The target was a Cupin type-1 domain-containing protein from unclassified Nitrososphaerota.

Target sequence: MAGRGASQRARPEYFTGRVRLVEAARAGRGEATRVFDVRFYAGARTKLHSHTGPQVLVATAGSGSLVTYRRAGSRIVRVSRTRLSPGTAAYIPAGQLHTHGSTSAARMFSHIAVNLPARAGRESEAAWYDSDLSTYATRI

Starting minibinder sequence: MDSEAQRLFKQLVRLYTDFESDYGSGLSSSRLRRYFRRFRRIKDDVADFRGEPAIRNALRLLLRVARRWLEDALDDNDDDDDD

In silico complex, binder last:
């Protein structure tokens, strides 16, 4: 996108491949909403995580998907898969276990992420699972 | 998320994707002015949004990102290119 700040490489422990992430906007003083511009390369995806506040994804380019999960005892089971094409928005409730990113190794995917405030207006925080889906979700 | 919020998010996404496409293939001053008019219409609709404050704040932040992109494109055109 023209006029954005310098691209940043996303922290590799949270993603399965190359991702660029730029904080595009931040709410003013006293507001905890943050906006990110995110690009997934070559089939990259987020690892399994949740946020303490809701998140909105707004797909802008390429081909992506959002996958949601729930706990079933000691296991994590897949609940839904939603395609994210340009012009779609997905709402992810606070606490919802999910992954998202590119749909295949040949495809990139871009989206805006809006991290809405958590309870009591606190800044939303991510909880990441150090194991990817092969550790938790493949037992389905 | 209510239907008004969904509509406004869709309008912003369309603004983003249309602008990105036009910017990549060359953007005239008249098309840029048209994008600013679209931006202002969406901004007015967001100002009238009566849903959850957190959603309105998110829409407002997305408008700020879009404005920055349009203003950067305007600065590129202000280099007195008469060609």

Every structure and outcome here reflects a computed view of the interface, not a laboratory measurement.

If R64→K were tested, it was predicted to come out behind the starting design. On the binder's third helix, R64 had hydrogen-bonded to the backbone of target R26, whereas the lysine variant could not be placed reliably. Arginine's longer reach may have mattered. The starting sequence remained the working design.

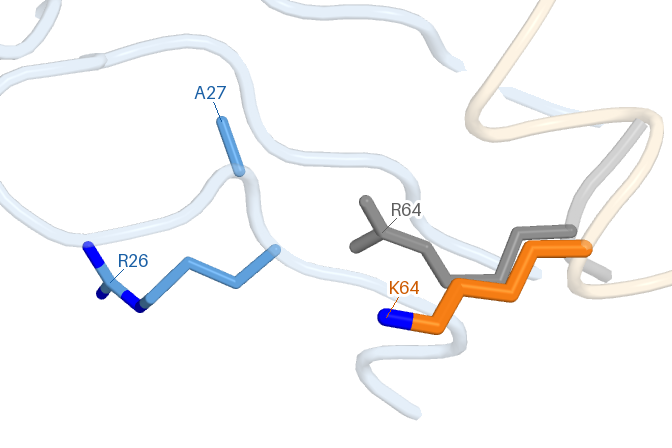
Binder edit R64→K near target R26 and A27, with the old side chain gray, the new one orange and target residues blue. In every panel, a dashed line is a polar contact in that particular model; some don't hold up in repeat predictions, and the text doesn't count them.

Should the binder carry N57→Q, its affinity was expected to rise. N57, on the third helix, had only grazed target E31, while glutamine, one methylene longer, rested against target L116. The pose shifted: binder M1 met target A89 and A90, and binder Q6 hydrogen-bonded to the A89 backbone. These gains apparently outweighed the separation of binder T17 from target T60 and binder L61 from target R26. The edit entered the working design.

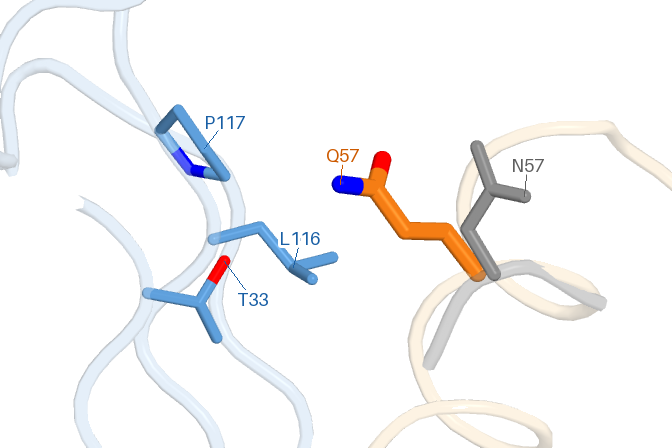
Binder edit N57→Q near target T33, L116 and P117, with the old binder laid onto the new pose.

As a result of Y23→F + R68→L, predicted affinity was lost. Position 23, on the first helix, had no lasting target contact in either form. On the third helix, R68 had lain against target R26, but leucine only brushed target A25, and the salt bridge from binder R64 to target E31 disappeared. Those losses offered a plausible explanation, and neither edit was kept.

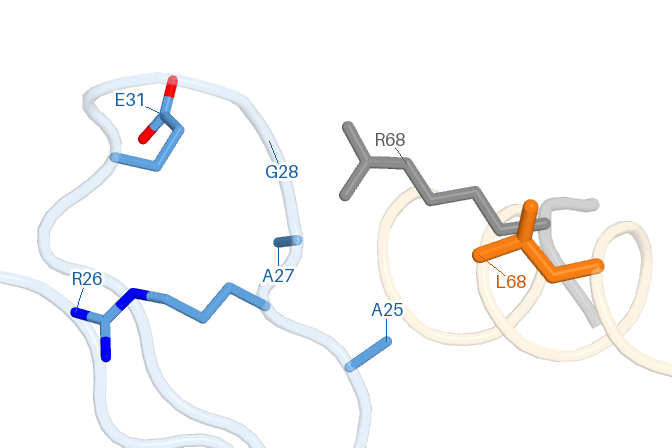
Binder edit R68→L near target A25, R26 and E31.

Carrying Q6→R, the binder was predicted to be far weaker than the working design. From the first helix, Q6 had both touched target A89 and hydrogen-bonded to its backbone. Arginine left the binding mode uncertain, suggesting that a long, charged side chain fitted poorly in this version of the interface. Q6 stayed.

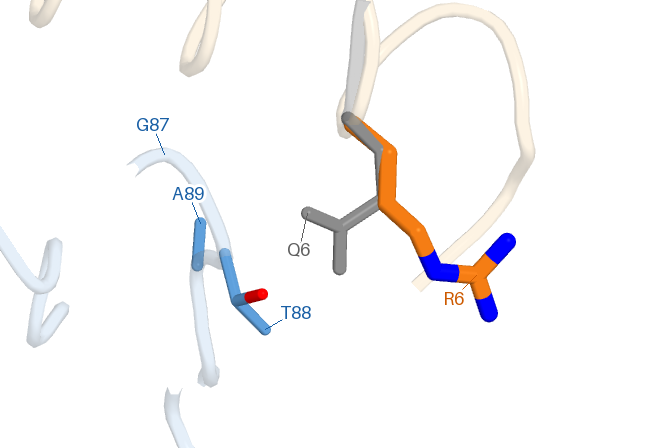
Binder edit Q6→R, overlaid on the earlier pose, near target G87, T88 and A89.

If Q57→N + W69→M were tested, the pair was expected to trail the working design. Q57 had supplied the contact with target L116, while W69, further along the third helix, had merely skimmed target R4. No dependable complex emerged, and the pair was dropped. Undoing the earlier gain at position 57 probably contributed.

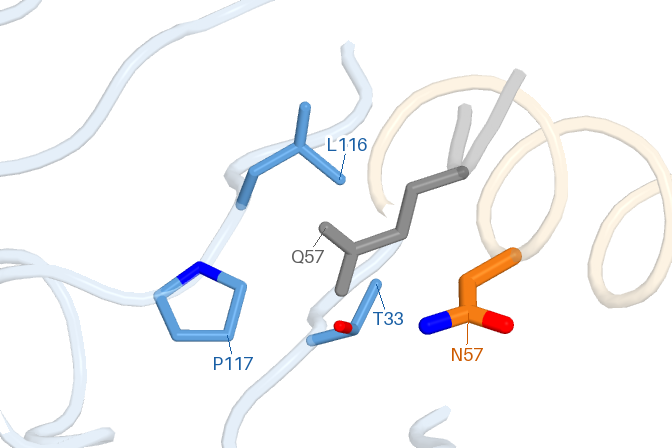
Binder edit Q57→N beside target T33, L116 and P117.

Should the binder carry M1→L, its affinity was predicted to fall. In the binder's N-terminal loop, methionine had stretched across target A89, A90 and Y91. The leucine variant had no clear placement and was set aside. A shorter, branched side chain may have followed that surface less easily.

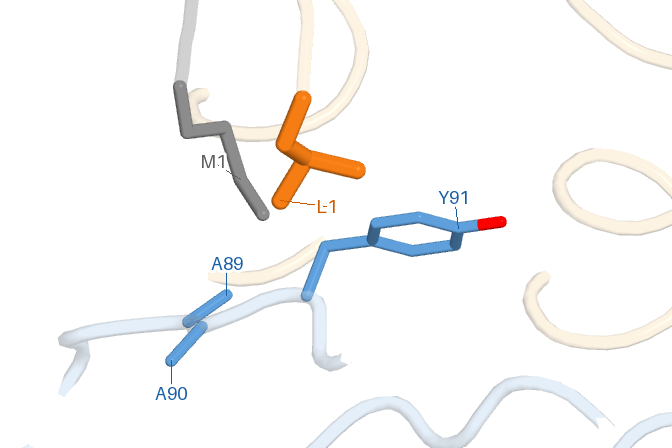
Binder edit M1→L beside target A89, A90 and Y91.

As a result of Y23→R, computed affinity declined. Binder Y23 had made no persistent contact with the target, yet with arginine the whole pose became doubtful. The contacts did not explain this, and tyrosine was retained.

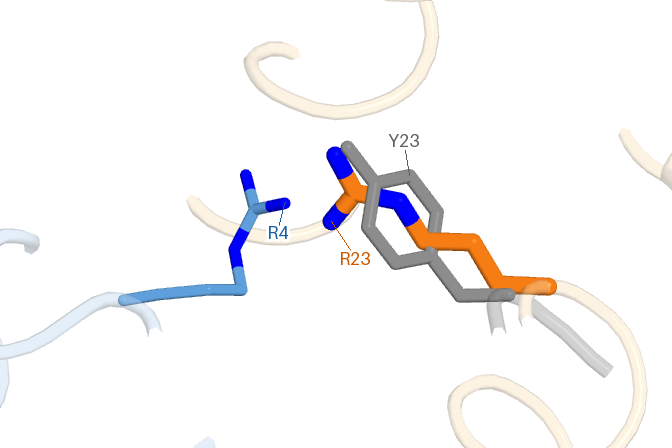
Binder edit Y23→R, overlaid on the earlier pose, near target R4.

Carrying M1→N + F9→A, the binder was modelled as far weaker than the working design. Binder M1 had covered target A89 through Y91, and F9, on the first helix, had sat against target V56, V58 and A89. The variant lacked a credible pose and was discarded. Stripping hydrophobic surface from these adjoining patches was a likely cause, though neither edit was isolated.

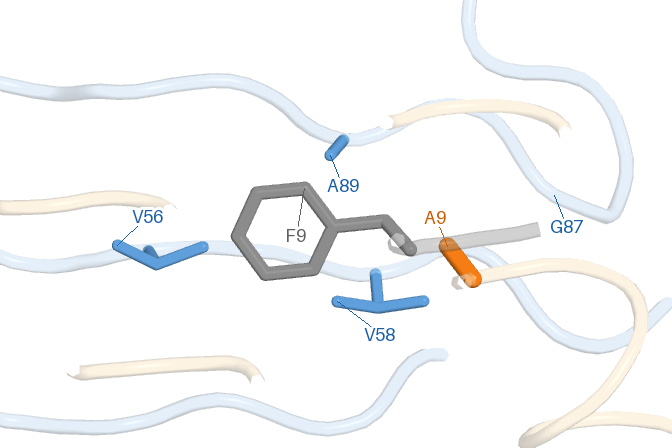
Binder edit F9→A beside target V56, V58 and A89.

If Q6→V were tested, it was predicted to finish behind the working design. Valine's side chain could not reproduce glutamine's hydrogen bond to the backbone of target A89, which may be why no trustworthy arrangement was found. The edit was left out.

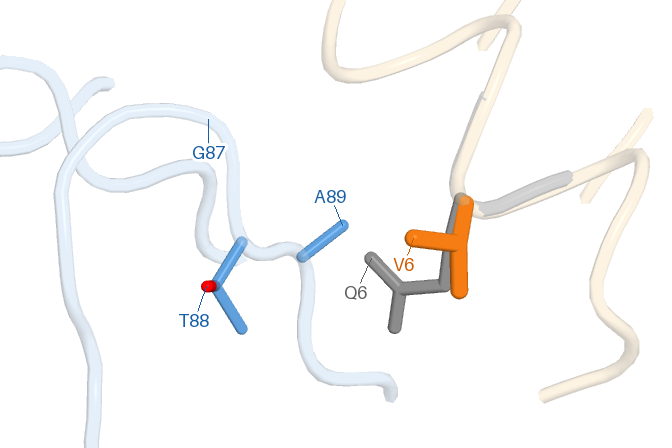
Binder edit Q6→V, overlaid on the earlier pose, near target G87, T88 and A89.

Should the binder carry W69→E, its affinity was expected to drop. Tryptophan had hardly reached target R4. Glutamate settled against target M1, whose backbone also gained a hydrogen bond from binder Y16. However, Y16 left target I112, and binder R64 lost its salt bridge to target E31. Contacts with a probably flexible terminus seemed poor compensation, and W69 stayed.

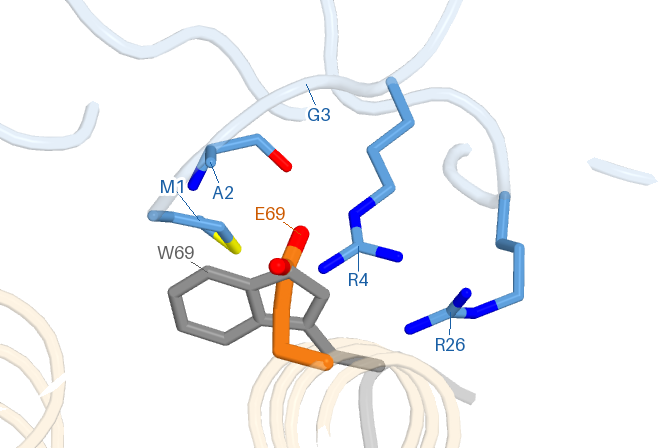
Binder edit W69→E near target M1, R4 and R26.

As a result of Q6→F + F9→A, modelled affinity was lost. This step removed both the amide that had bonded to target A89 and the ring that had covered target V56 and V58, and the pose became unreliable. A new ring about one helical turn away apparently could not replace them, and the pair was rejected.

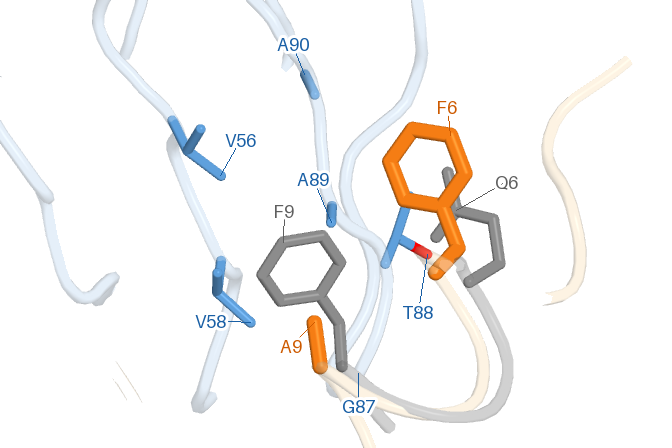
Binder edits Q6→F + F9→A, overlaid on the earlier pose, near target V56, V58 and A89.

Carrying R14→L + Y23→R + A58→G + W69→M, the binder was predicted to be weaker than the working design. Of the original four residues, only A58, on the third helix, had made a firm contact, with target V56. Glycine removed that methyl group and may have loosened the helix, but Y23→R had already been unfavorable alone. The variant gave no convincing complex and was not kept.

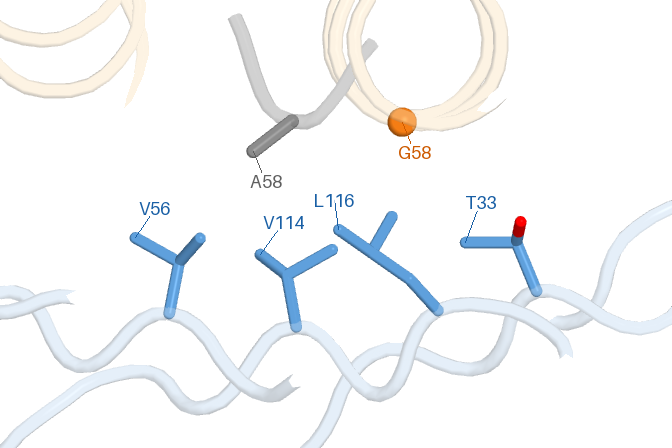
Binder edit A58→G near target V56, V114 and L116.

If K10→R + V13→E + L62→V + R64→L were tested, the set was expected to land far behind the working design. On the first helix, K10 had touched target G87, and V13 had met target V58, T60 and G87. On the third, L62 had leaned on target V114, and R64 had paired with target E31. The variant could not be positioned with confidence and was abandoned. Burying a charge at position 13 was one possible cause among several.

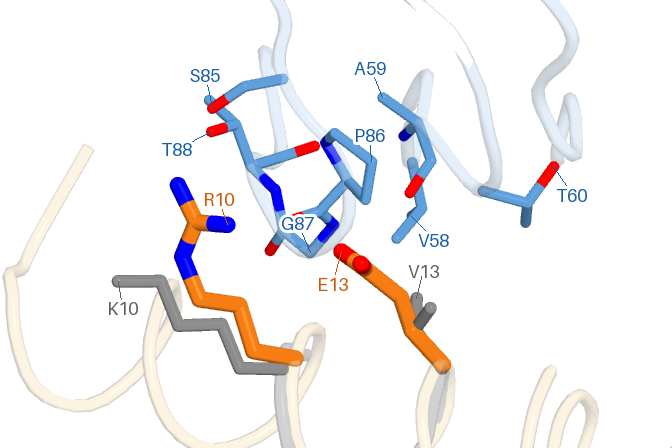
Binder edits V13→E + K10→R, overlaid on the earlier pose, near target V58, T60 and G87.

Should the binder carry K10→N + D72→Y, its affinity was predicted to decrease. Binder K10 had reached target G87, while D72, on the third helix, had no regular partner. Asparagine may have been too short, although the uncertain pose left the cause open. Neither edit went forward.

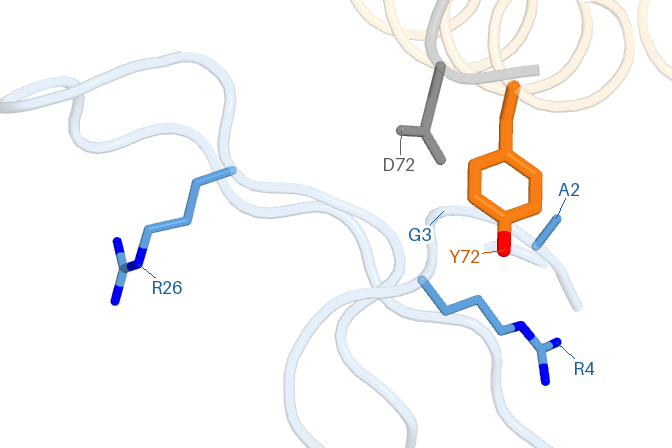
Binder edit D72→Y near target A2, R4 and R26.

As a result of K10→R + T17→A + R64→K + R68→N, predicted affinity was gained. Binder R10 preserved the contact with target G87, while A17, on the first helix, gave up a faint touch on target T60. K64 lost the salt bridge to target E31 and only skirted target A27 and G28, N68 let go of target R26, and binder V13 parted from target V58. These losses did not explain the gain. All four edits joined the working design, including R64→K, which had been unfavorable alone in the starting sequence.

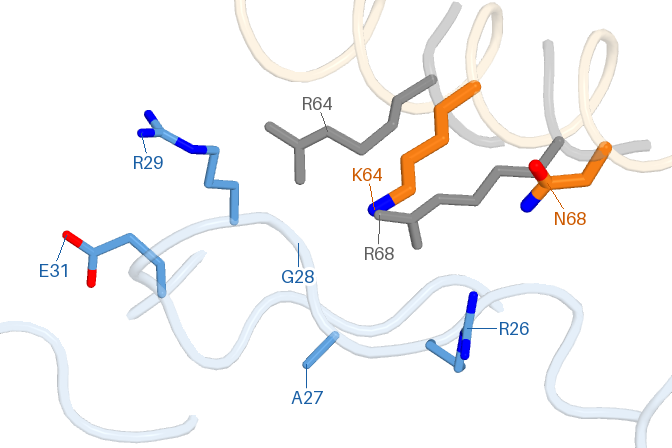
Binder edits R64→K + R68→N near target R26, A27, G28 and E31.

Carrying R14→L, the binder was expected to be far weaker than the new working design. R14, on the first helix, had held no consistent target contact, so the contacts could not account for the unreliable pose that followed its replacement. Arginine stayed.

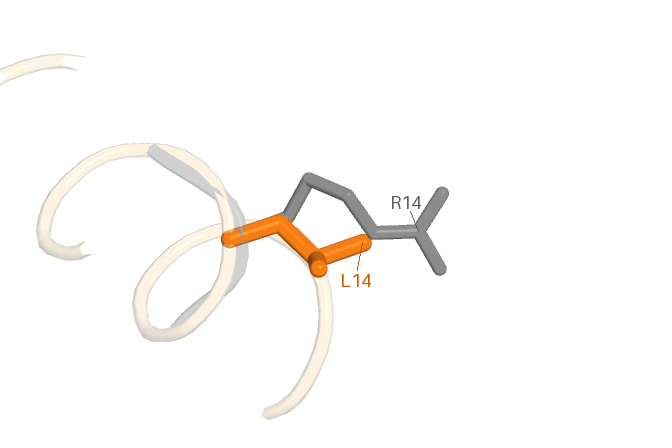
Binder edit R14→L, overlaid on the earlier pose, with no target residue close enough to draw.

If Q6→R were tested in this updated background, it was predicted to come out far behind the working design. Binder Q6 had still been nestled against target A89 and bonded to its backbone, and arginine again left the placement unresolved. The working design was unchanged.

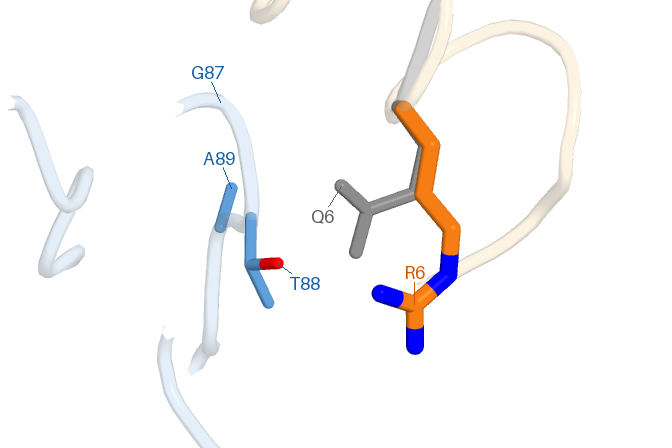
Binder edit Q6→R, overlaid on the earlier pose, beside target G87, T88 and A89.

Should the binder carry Q6→R + V13→A, its affinity was predicted to rise sharply. R6 gave up the hold on target A89 without finding another partner. Where V13 had met target T60 and G87, A13 met G87 and T88. The pose shifted, bringing binder R14 onto target G87 and binder Y16 and A17 onto target T60, while binder M1 left target A89 and A90 and binder F9 left target V58.

Because Q6→R alone had been so costly in the same background, the difference lay with V13→A, although alanine was never tried alone. The smaller side chain plausibly let the first helix reseat so that the hydrogen bond from position 6 became dispensable. Both edits were carried forward.

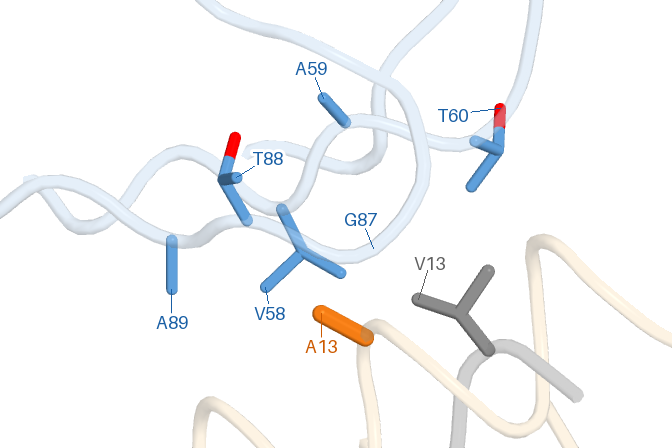
Binder edit V13→A near target V58, T60, G87 and T88.

As a result of Y23→R, predicted affinity was neither appreciably gained nor lost. Tyrosine had only glanced off target A2, and arginine found no stable partner, while binder L62 picked up target V58. An edit that had earlier been harmful was about neutral here, and it was not adopted.

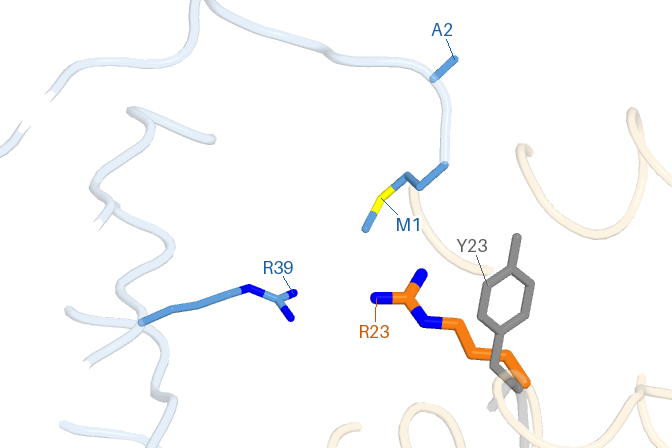
Binder edit Y23→R near target M1, A2 and R39.

The best design overall carried Q6→R + K10→R + V13→A + T17→A + N57→Q + R64→K + R68→N. It had a confidently modelled interface and was predicted to bind far better than the starting design.

Final sequence: MDSEARRLFRQLARLYADFESDYGSGLSSSRLRRYFRRFRRIKDDVADFRGEPAIRQALRLLLKVARNWLEDALDDNDDDDDD

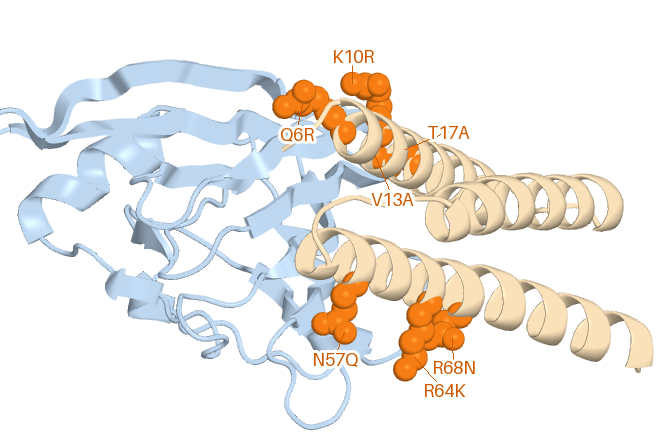
The final complex, with the target pale blue, the binder pale orange and side chains that differ from the start as orange spheres.

The predictions favored a binder that laid largely hydrophobic faces of two helices across the target's strands. On the binder's first helix, that meant aromatic F9 on target V56 and Y16 on target T60 and I112, with small A13 against target G87 and T88 and A17 against target T60 and P86. Charged side chains also took part, with binder R14 on target G87 and binder E20 forming a salt bridge to target R39. The binder's flexible M1 rested on target Y91.

On the third helix, the predictions preferred glutamine to asparagine at position 57, where it ultimately met target A27 and E31 and hydrogen-bonded to target T33. Aliphatic binder residues supplied the rest: L61 against target R26, A27, T33 and V35, L62 against target I112 and V114, and V65 against target A24.

In the backgrounds tried, the predictions disfavored leucine at binder positions 1 and 14 and glutamate at 69. They also disfavored combinations that removed the F9 ring, put glycine at 58, or charged position 13 while shortening L62. Replacing binder Q6 was favored only as arginine accompanied by alanine at 13, so those two positions were best chosen together.